Designing an antibody Fv against bacterial elongation factor Tu

Target, bacterial elongation factor Tu: MSSDIININAKLTLYTKENGGRETGIGTGYRPNHVMEYLPNSTDFPTTYIGQIDFEKDRIYPGETENVKIMFLRHQNIEELLKKGRIWWIHEGTRKIGEAEVLEILSE

Starting Fv, numbered sequentially along each chain: VH: QVQLVQSGAEVKKPGASVKVSCKAFGYTFTSDFLHWVRQAPGQGLEWVGWIYPKNGQTNYAQKFQGRVTMTRDTSISTAYMELSRLRSDDTAVYYCARDEASEFGLAIWGQGTMVTVSS VL: DIQMTQSPSSVSASVGDRVTIACRASESISNNLNWYQQRPGKAPQLLIYAASYLHSGVPSRFSGSGSGTDFTLTINSLQPEDFATYYCQQAMNETVTFGGGTKLEIK

The two are predicted to dock like this:
């Protein structure tokens, strides 16, 4: 097992442009910001995590929902936040562009 | 151990094409993205694009769209970058580099291939 | 595309000095930022990934910091082998962008 990465299967939904999402689709290898929770009453931007999104399709477009594989760097201390059914948000900087749900934690 | 070995230097005339190879050793060739990065003499690094050897998907920098083609042959763990309609400002060292998922970074680089385009 | 701006473009320093190099992204990239060292005539080498984590074998005198748009590479107690060119690199989107480089020269 690679002690450096955590792999999951997730359901990824990209918001439409009208709902604040991207104008264009994403390709495999995309590494957005992953936001697990927001900090009400704080001026600080929430903690973000790095995670690479991989999939077999050519692209995933705004408004689509697809099953994907996501790889996180383990030393970000994200492992205890990744539980089946957990929902979190996908950002490009401060823009919320989608959401994801943990489907399965993979053993590797 | 883990390394990328590139083909030798090339001298080309404007309008020609060049194809540079990059052979992988010591890791599973299909498991990580492979990038091509060039560097003109005395200049900085410029990303050309990547290929995902598992399925052959590519993504090219807009500047090179329409002139570059990246391919691979998984049976010999080798990636290729072909650049067409060469011009003098394509003179550069061309590197391949492995995008290692455990660090999300280009941890292993080939030795570089000098491509000189002169009239 | 996300543009990366490095400053300064060059710096002269002496062995033993502390040097900082800045990198700014045109939009937030969280901590999806890598640093590379390139010695003359050699391929680049990964120094730091995810803004602040040292690649294997990199001396502890190197450190990285920053998140969002503003990032810093710090080299404490410069050694002769540290005189090289340094590049930052973003990999947040499906494309890759390098900074223009910072050349560190011996004074």
């Amino acid at each position: 097992m690679s002690s450096d990465i955590i792999n999951i299967n997730a359901k990824l939904t990209l918001y439409t442009k009208e709902n604040g999402g991207r104008e264009t689709g994403i390709g495999t290898g995309y590494r957005p910001n992953h936001v697990m929770e927001y900090l009400p009453n704080s001026t600080d931007f929430p903690t973000t995590y790095i995670g690479q999104i991989d999939f077999e399709k050519d692209r995933i477009y705004p408004g689509e929902t697809e099953n994907v594989k996501i790889m996180f760097l383990r030393h970000q201390n994200i492992e205890e936040l990744l539980k089946k059914g957990r929902i979190w948000w996908i950002h490009e900087g401060t823009r919320k562009i989608g959401e994801a749900e943990v489907l399965e934690i993979l053993s590797e | 151990q883990v390394q990328l070995v590139q083909s030798g230097a090339e001298v080309k005339k404007p309008g020609a094409s060049v194809k540079v190879s990059c052979k992988a050793f010591g890791y599973t060739f299909t498991s990580d993205f492979l990038h091509w990065v060039r560097q003109a003499p005395g200049q900085g690094l410029e990303w050309v694009g990547w290929i995902y050897p598992k399925n052959g998907q590519t993504n090219y920098a807009q500047k090179f769209q329409g002139r570059v083609t990246m391919t691979r042959d998984t049976s010999i763990s080798t990636a290729y970058m072909e650049l067409s309609r060469l011009r003098s400002d394509d003179t550069a060292v061309y590197y391949c580099a492995r995008d290692e998922a455990s660090e999300f970074g280009l941890a292993i680089w080939g030795q570089g291939t000098m491509v000189t385009v002169s009239s | 595309d996300i543009q990366m701006t490095q400053s300064p473009s060059s710096v002269s320093a002496s062995v033993g000095d502390r040097v900082t190099i800045a990198c700014r992204a045109s939009e937030s990239i969280s901590n999806n930022l890598n640093w590379y060292q390139q010695r003359p005539g050699k391929a680049p080498q990964l120094l730091i990934y995810a803004a602040s984590y040292l690649h294997s074998g990199v001396p502890s005198r190197f450190s990285g910091s920053g998140s969002g748009t503003d990032f810093t590479l710090t080299i404490n107690s410069l050694q002769p082998e540290d005189f090289a060119t340094y590049y930052c690199q973003q990999a947040m989107n499906e494309t890759v962008t390098f900074g223009g480089g910072t050349k560190l020269e011996i004074k």

All structures and outcomes here come from computation, and none reflects a measured affinity.

1. The first mutant carries heavy-chain S102D in CDR-H3, where the serine only grazes target D4, I5 and L73. Predicted binding is essentially unchanged, so the starting Fv remains the parent sequence, the best design so far. The aspartate lies near target D4, and the like charges may cancel any benefit.

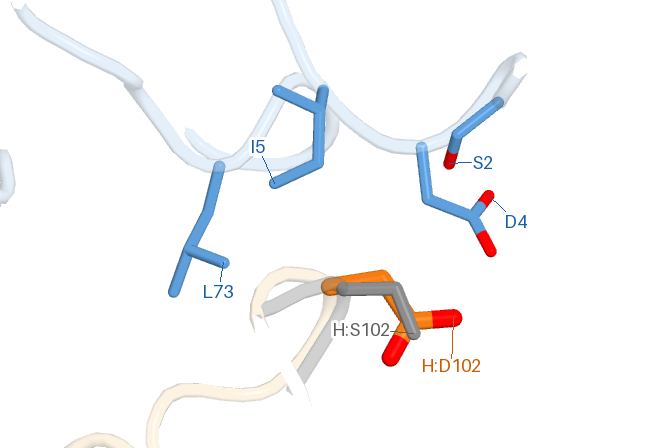
Heavy-chain S102D beside target D4, I5 and L73, with the old side chain gray, the new one orange and target residues blue. These views use one predicted model apiece and draw its polar contacts as dashes; the text follows the consensus of the predictions, so the two can differ.

2. Heavy-chain Q57K changes a CDR-H2 glutamine that brushes target T28, K57 and D58. The edit is predicted to leave binding about level and is not kept. The new lysine hydrogen-bonds to the backbone of target E56 and K57, perhaps gaining little over bonding to water.

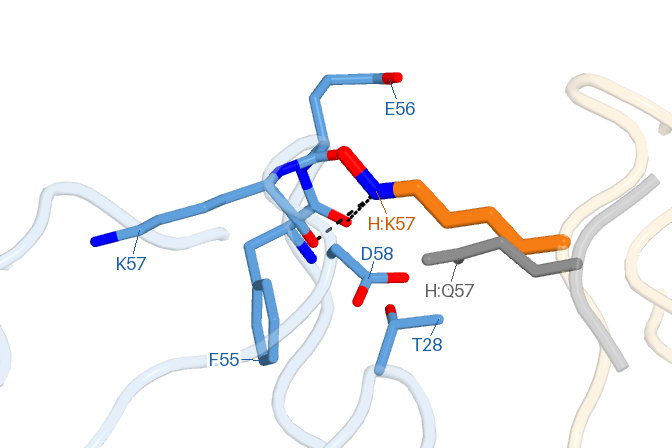
Heavy-chain Q57K with target T28, E56, K57 and D58.

3. In CDR-L2, light-chain A50R replaces an alanine in slight contact with target I50. This is predicted to diminish binding, and the alanine stays. The mutant cannot be placed reliably, but a long, charged side chain plausibly fits poorly beside that isoleucine.

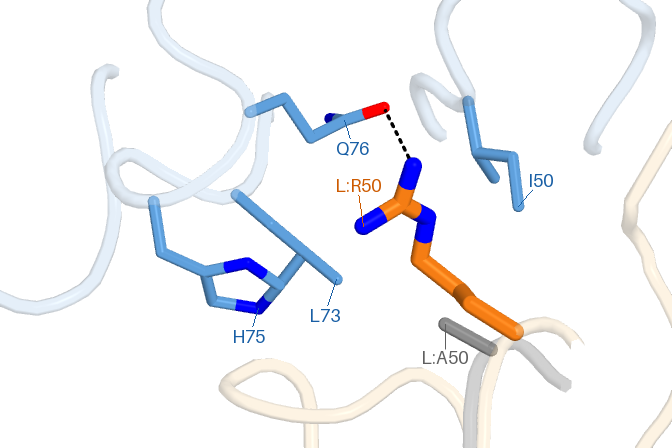
Light-chain A50R near target I50, L73 and H75.

4. Heavy-chain F104R alters a CDR-H3 residue that rests against target R31, I50, G51, Q52 and L73 and hydrogen-bonds to R31 through its backbone. The edit is predicted to diminish binding sharply and is dropped. No dependable geometry emerges; probably arginine brings unwelcome charge into a partly hydrophobic site next to target R31.

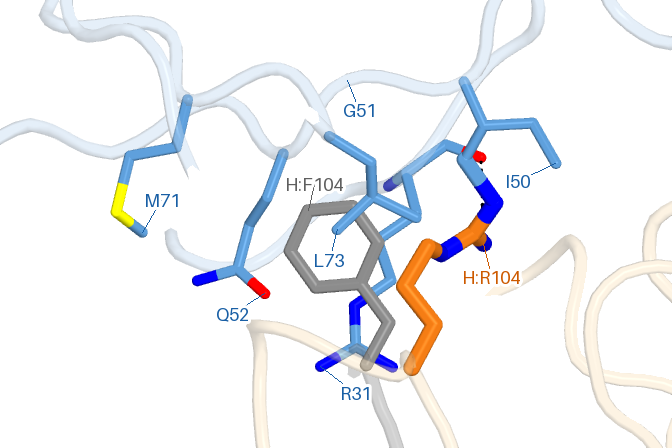
Heavy-chain F104R among target R31, I50, Q52 and L73.

5. Heavy-chain F33M and A101G come together. F33, in CDR-H1, lies over target T28 and G29, while A101, in CDR-H3, meets target M71. The pair is predicted to diminish binding and is discarded. The new contacts are uncertain, and either the missing ring or the more flexible glycine could be responsible.

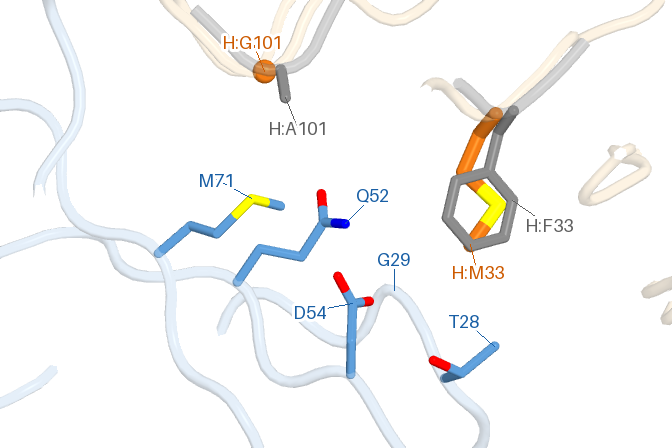
Heavy-chain F33M and A101G with target T28, G29 and M71.

6. This mutant combines light-chain S30T, Y53L and N93D, one in each CDR. S30 hydrogen-bonds to target N33 and T48, Y53 leans on target H75, and N93 skims target R22, Y30 and E92. Predicted binding diminishes, so the parent sequence stands. With no trustworthy structure, the loss cannot be traced to any one edit.

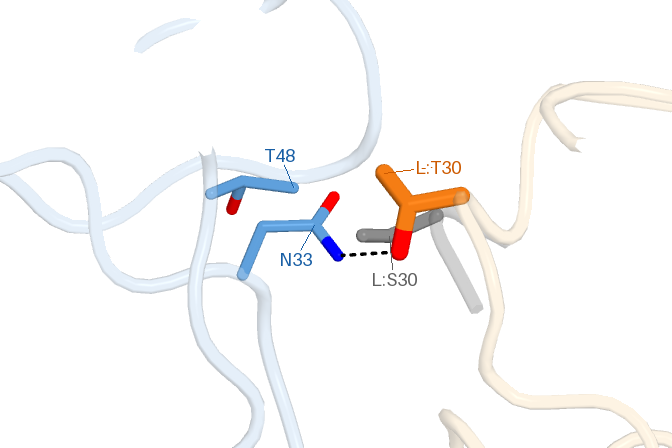
Light-chain S30T beside target N33 and T48.

7. Light-chain M92L changes a CDR-L3 methionine that touches target E92 and pairs backbone to backbone with target R31. Binding is predicted to hold steady, and the edit is not adopted. Leucine contacts target P32 and E92 but lacks the backbone bond, which suggests an even trade.

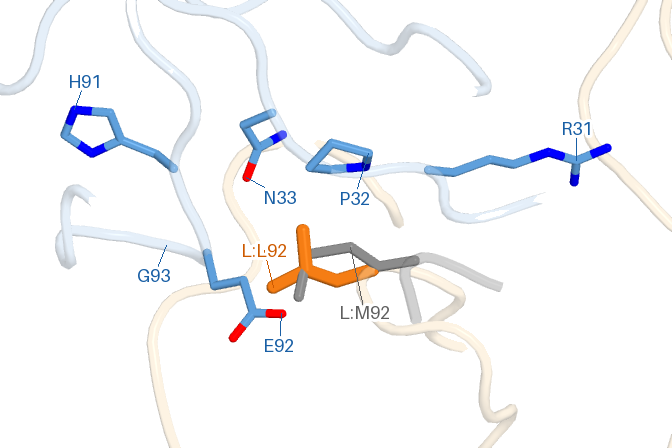
Light-chain M92L with target R31, P32 and E92.

8. Heavy-chain Q57Y returns to the glutamine lying loosely by target T28, K57 and D58. Predicted binding hardly moves, and the parent sequence is retained. Tyrosine rests on target D58 and bonds to its backbone, but light-chain M92 loses its backbone bond to target R31, possibly offsetting the gain.

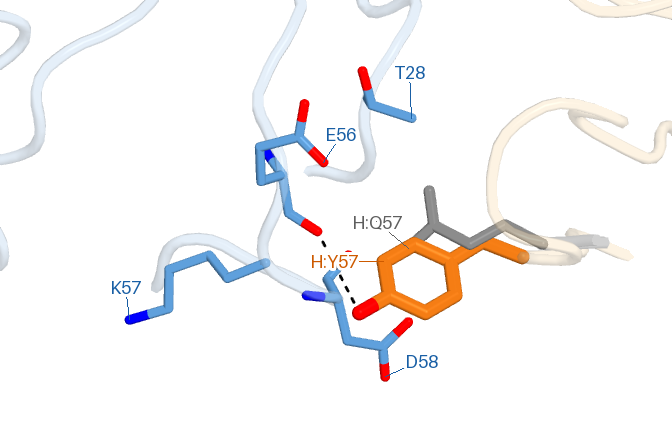
Heavy-chain Q57Y near target T28, K57 and D58.

9. Heavy-chain F33L and F104Y alter the ring over target T28 and G29 and the ring against target R31, I50, G51, Q52 and L73. Together they are predicted to diminish binding, and neither is kept. The geometry is unresolved. Leucine may cover its patch less well, or the tyrosine hydroxyl may be costly to bury.

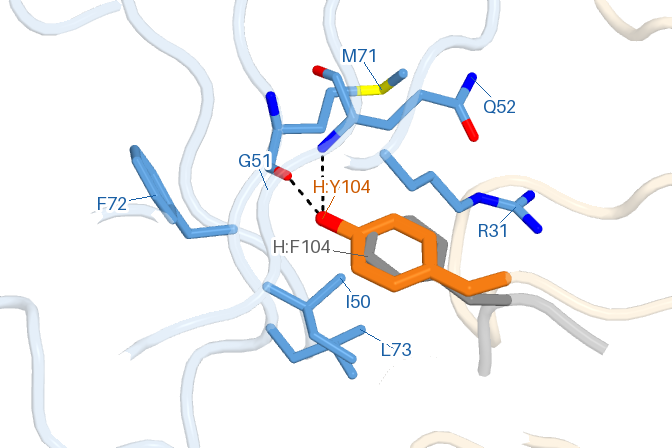
Heavy-chain F104Y among target R31, I50, Q52 and L73.

10. Light-chain S28K and Y49W replace a CDR-L1 serine touching target G93 and a framework tyrosine that contacts target L73 and H75, hydrogen-bonding to the histidine. The combination is predicted to diminish binding and is set aside. Tryptophan lacks the tyrosine hydroxyl, which might matter, but no reliable model separates its effect from the lysine's.

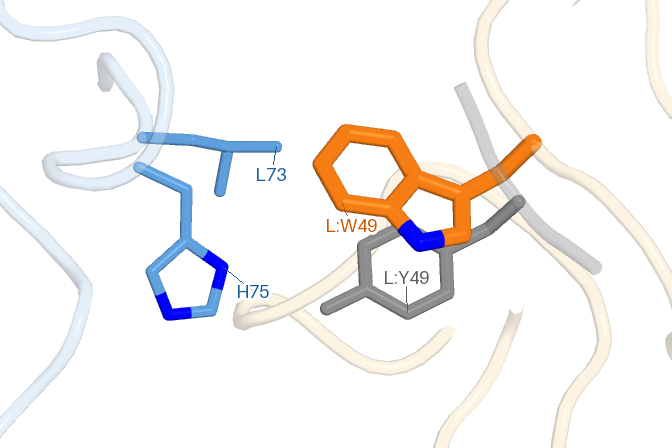
Light-chain Y49W beside target L73 and H75.

11. In CDR-L1, light-chain N32Y replaces an asparagine that touches target I50 and hydrogen-bonds to the backbone of target R31. The edit is predicted to boost binding, and this mutant becomes the parent sequence. Tyrosine lies against target R31, P32 and I50 and bonds to the backbone of P32 and G51. Broader packing with a polar anchor probably explains the gain. Its neighbours adjust too: heavy-chain F104 and light-chain M92 lose their backbone bonds to target R31, while light-chain N93 acquires one.

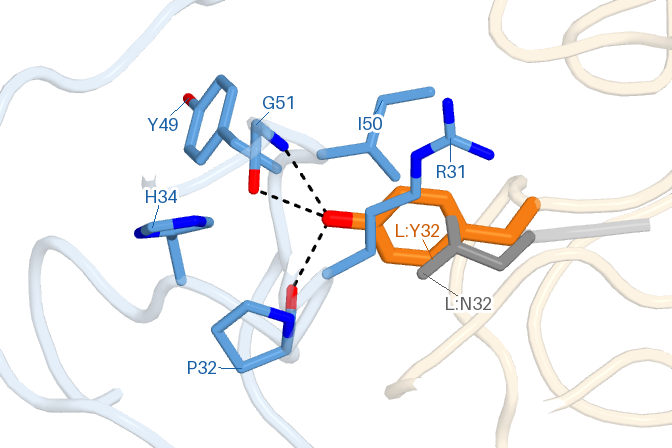
Light-chain N32Y with target R31, P32, I50 and G51.

12. Heavy-chain F104M joins light-chain M92Y and N93G. The phenylalanine still occupies the site around target I50 and L73, M92 now only grazes target R31 and N33, and N93 touches target Y30 while pairing with the R31 backbone. The set is predicted to boost binding, and all three edits enter the parent sequence. Heavy-chain M104 meets the same residues as the ring did, and light-chain G93 preserves the backbone bond. Light-chain Y92 covers target P32 and N33, hydrogen-bonding to N33 and the backbone of target G93. Light-chain E94 also gains a salt bridge to target R22. These additions may help, though no edit can be credited alone.

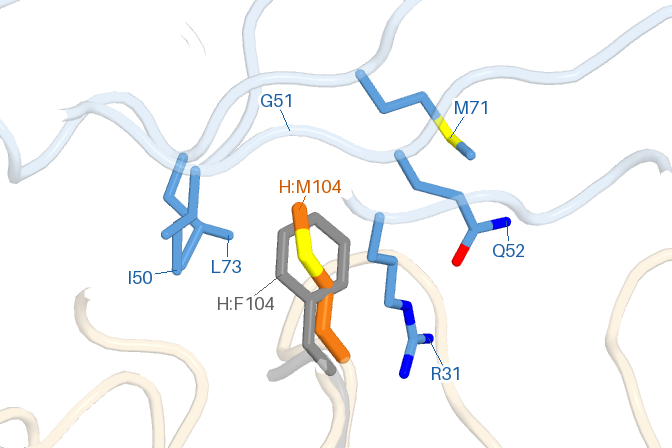
Heavy-chain F104M among target R31, I50, Q52 and L73.

13. Light-chain Y32V exchanges the tyrosine that contacts target R31, P32 and I50 and bonds to the P32 and G51 backbone. Predicted binding diminishes greatly, so tyrosine stays. Valine's placement is uncertain, but it is short and has no hydrogen-bonding side chain, so it presumably cannot engage the target backbone as asparagine and tyrosine do.

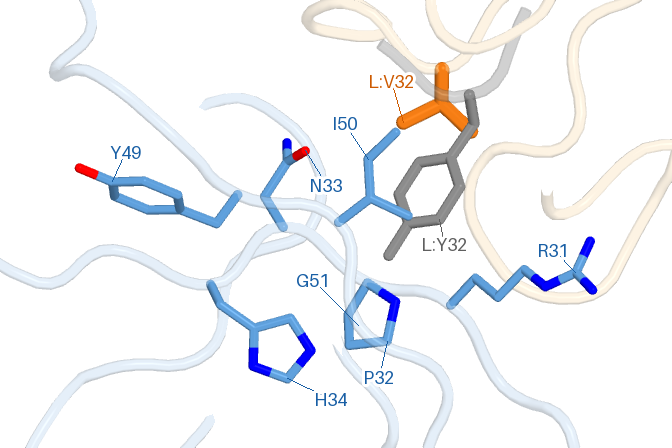
Light-chain Y32V with target R31, P32, I50 and G51.

14. Heavy-chain W50Q and A101F change a CDR-H2 tryptophan just reaching target T28 and the alanine on target M71. They are predicted to diminish binding and are not carried forward. The glutamine finds no stable target partner, whereas phenylalanine reaches target I5, G51, Q52, M71 and F72. Meanwhile heavy-chain M104 loses contact with target G51, and light-chain Y49 with target L73. The new ring may displace its neighbours, or the tryptophan may be needed to support the loops.

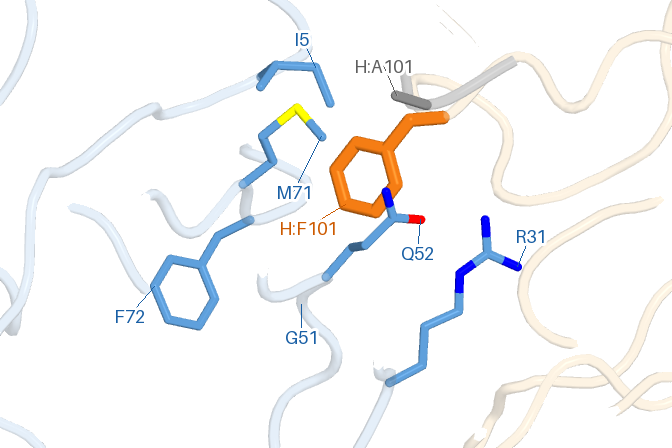
Heavy-chain A101F near target I5, Q52, M71 and F72.

15. Heavy-chain Y52F accompanies light-chain Y53D and E94L. Y52, in CDR-H2, touches target T28, and Y53 rests on target H75 and bonds to its backbone. E94, in CDR-L3, forms salt bridges with target R22 and R59, bonds to the G27 backbone and touches Y30. These edits are predicted to diminish binding severely, leaving the parent sequence in place. No credible structure results, though lost packing on target H75 and lost polar contacts at light-chain position 94 are both plausible causes.

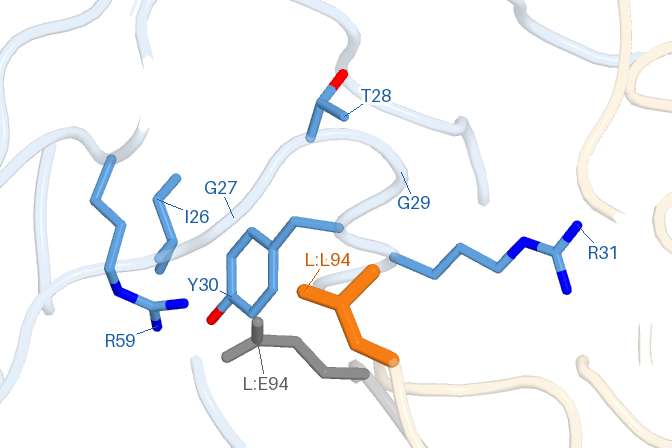
Light-chain E94L, laid onto the parent sequence's pose, with target G27, Y30 and R59.

16. Heavy-chain A101I and light-chain E94Q replace the alanine on target M71 and the glutamate bridging target R22 and R59. The pair is predicted to boost binding, and both are kept. Isoleucine contacts target Q52 as well as M71. Glutamine gives up the salt bridges but bonds to the backbone of target G27 and T28 and lies against G27 and Y30. Better filling, better backbone bonding or both could account for the gain.

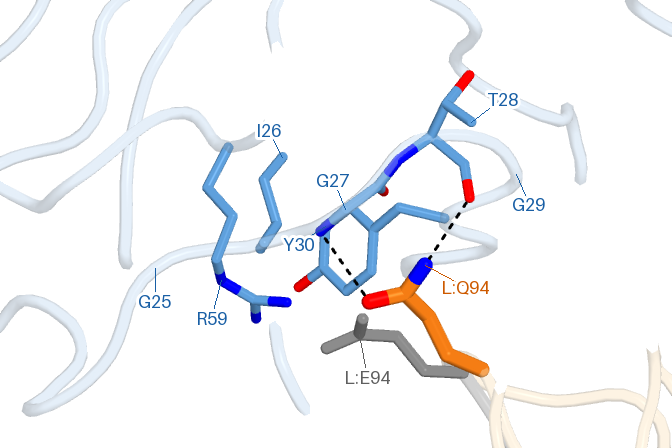
Light-chain E94Q with target G27, T28, Y30 and R59.

Mutant 16 is the best design overall. Its heavy-chain A101I and F104M and light-chain N32Y, M92Y, N93G and E94Q are together predicted to boost binding greatly over the start.

Final Fv: VH: QVQLVQSGAEVKKPGASVKVSCKAFGYTFTSDFLHWVRQAPGQGLEWVGWIYPKNGQTNYAQKFQGRVTMTRDTSISTAYMELSRLRSDDTAVYYCARDEISEMGLAIWGQGTMVTVSS VL: DIQMTQSPSSVSASVGDRVTIACRASESISNYLNWYQQRPGKAPQLLIYAASYLHSGVPSRFSGSGSGTDFTLTINSLQPEDFATYYCQQAYGQTVTFGGGTKLEIK

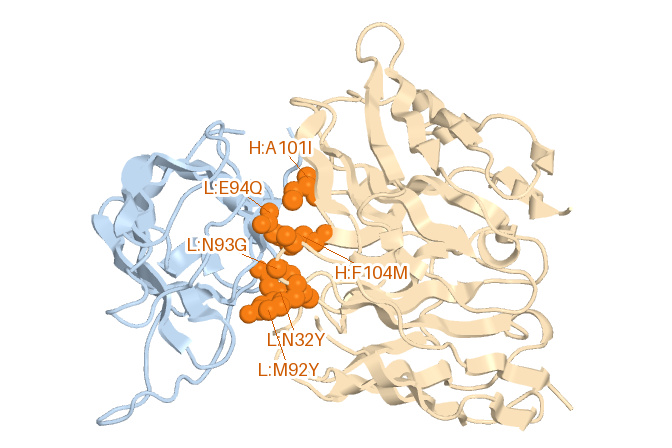
The whole final complex, with the target pale blue, the binder pale orange and side chains that differ from the start as orange spheres.

The predictions favor a binder that packs around target R31, P32 and I50 while hydrogen-bonding to nearby backbone. Tyrosine at light-chain 32 does both and has the clearest support. Combined edits favor methionine at heavy-chain 104, a medium-sized hydrophobe at heavy-chain 101, and tyrosine, glycine and glutamine at light-chain 92 to 94. The best model also retains the salt bridge from heavy-chain D99 to target R31, and aromatic rings at heavy-chain 33 and 52 by target T28 and at light-chain 49 and 53 by target H75.

The predictions disfavor arginine at heavy-chain 104 or light-chain 50 and valine at light-chain 32. Less certainly, they argue against losing the rings at heavy-chain 33 and light-chain 53. The edits tried at heavy-chain 57 and 102 bring no predicted advantage, even where they add hydrogen bonds.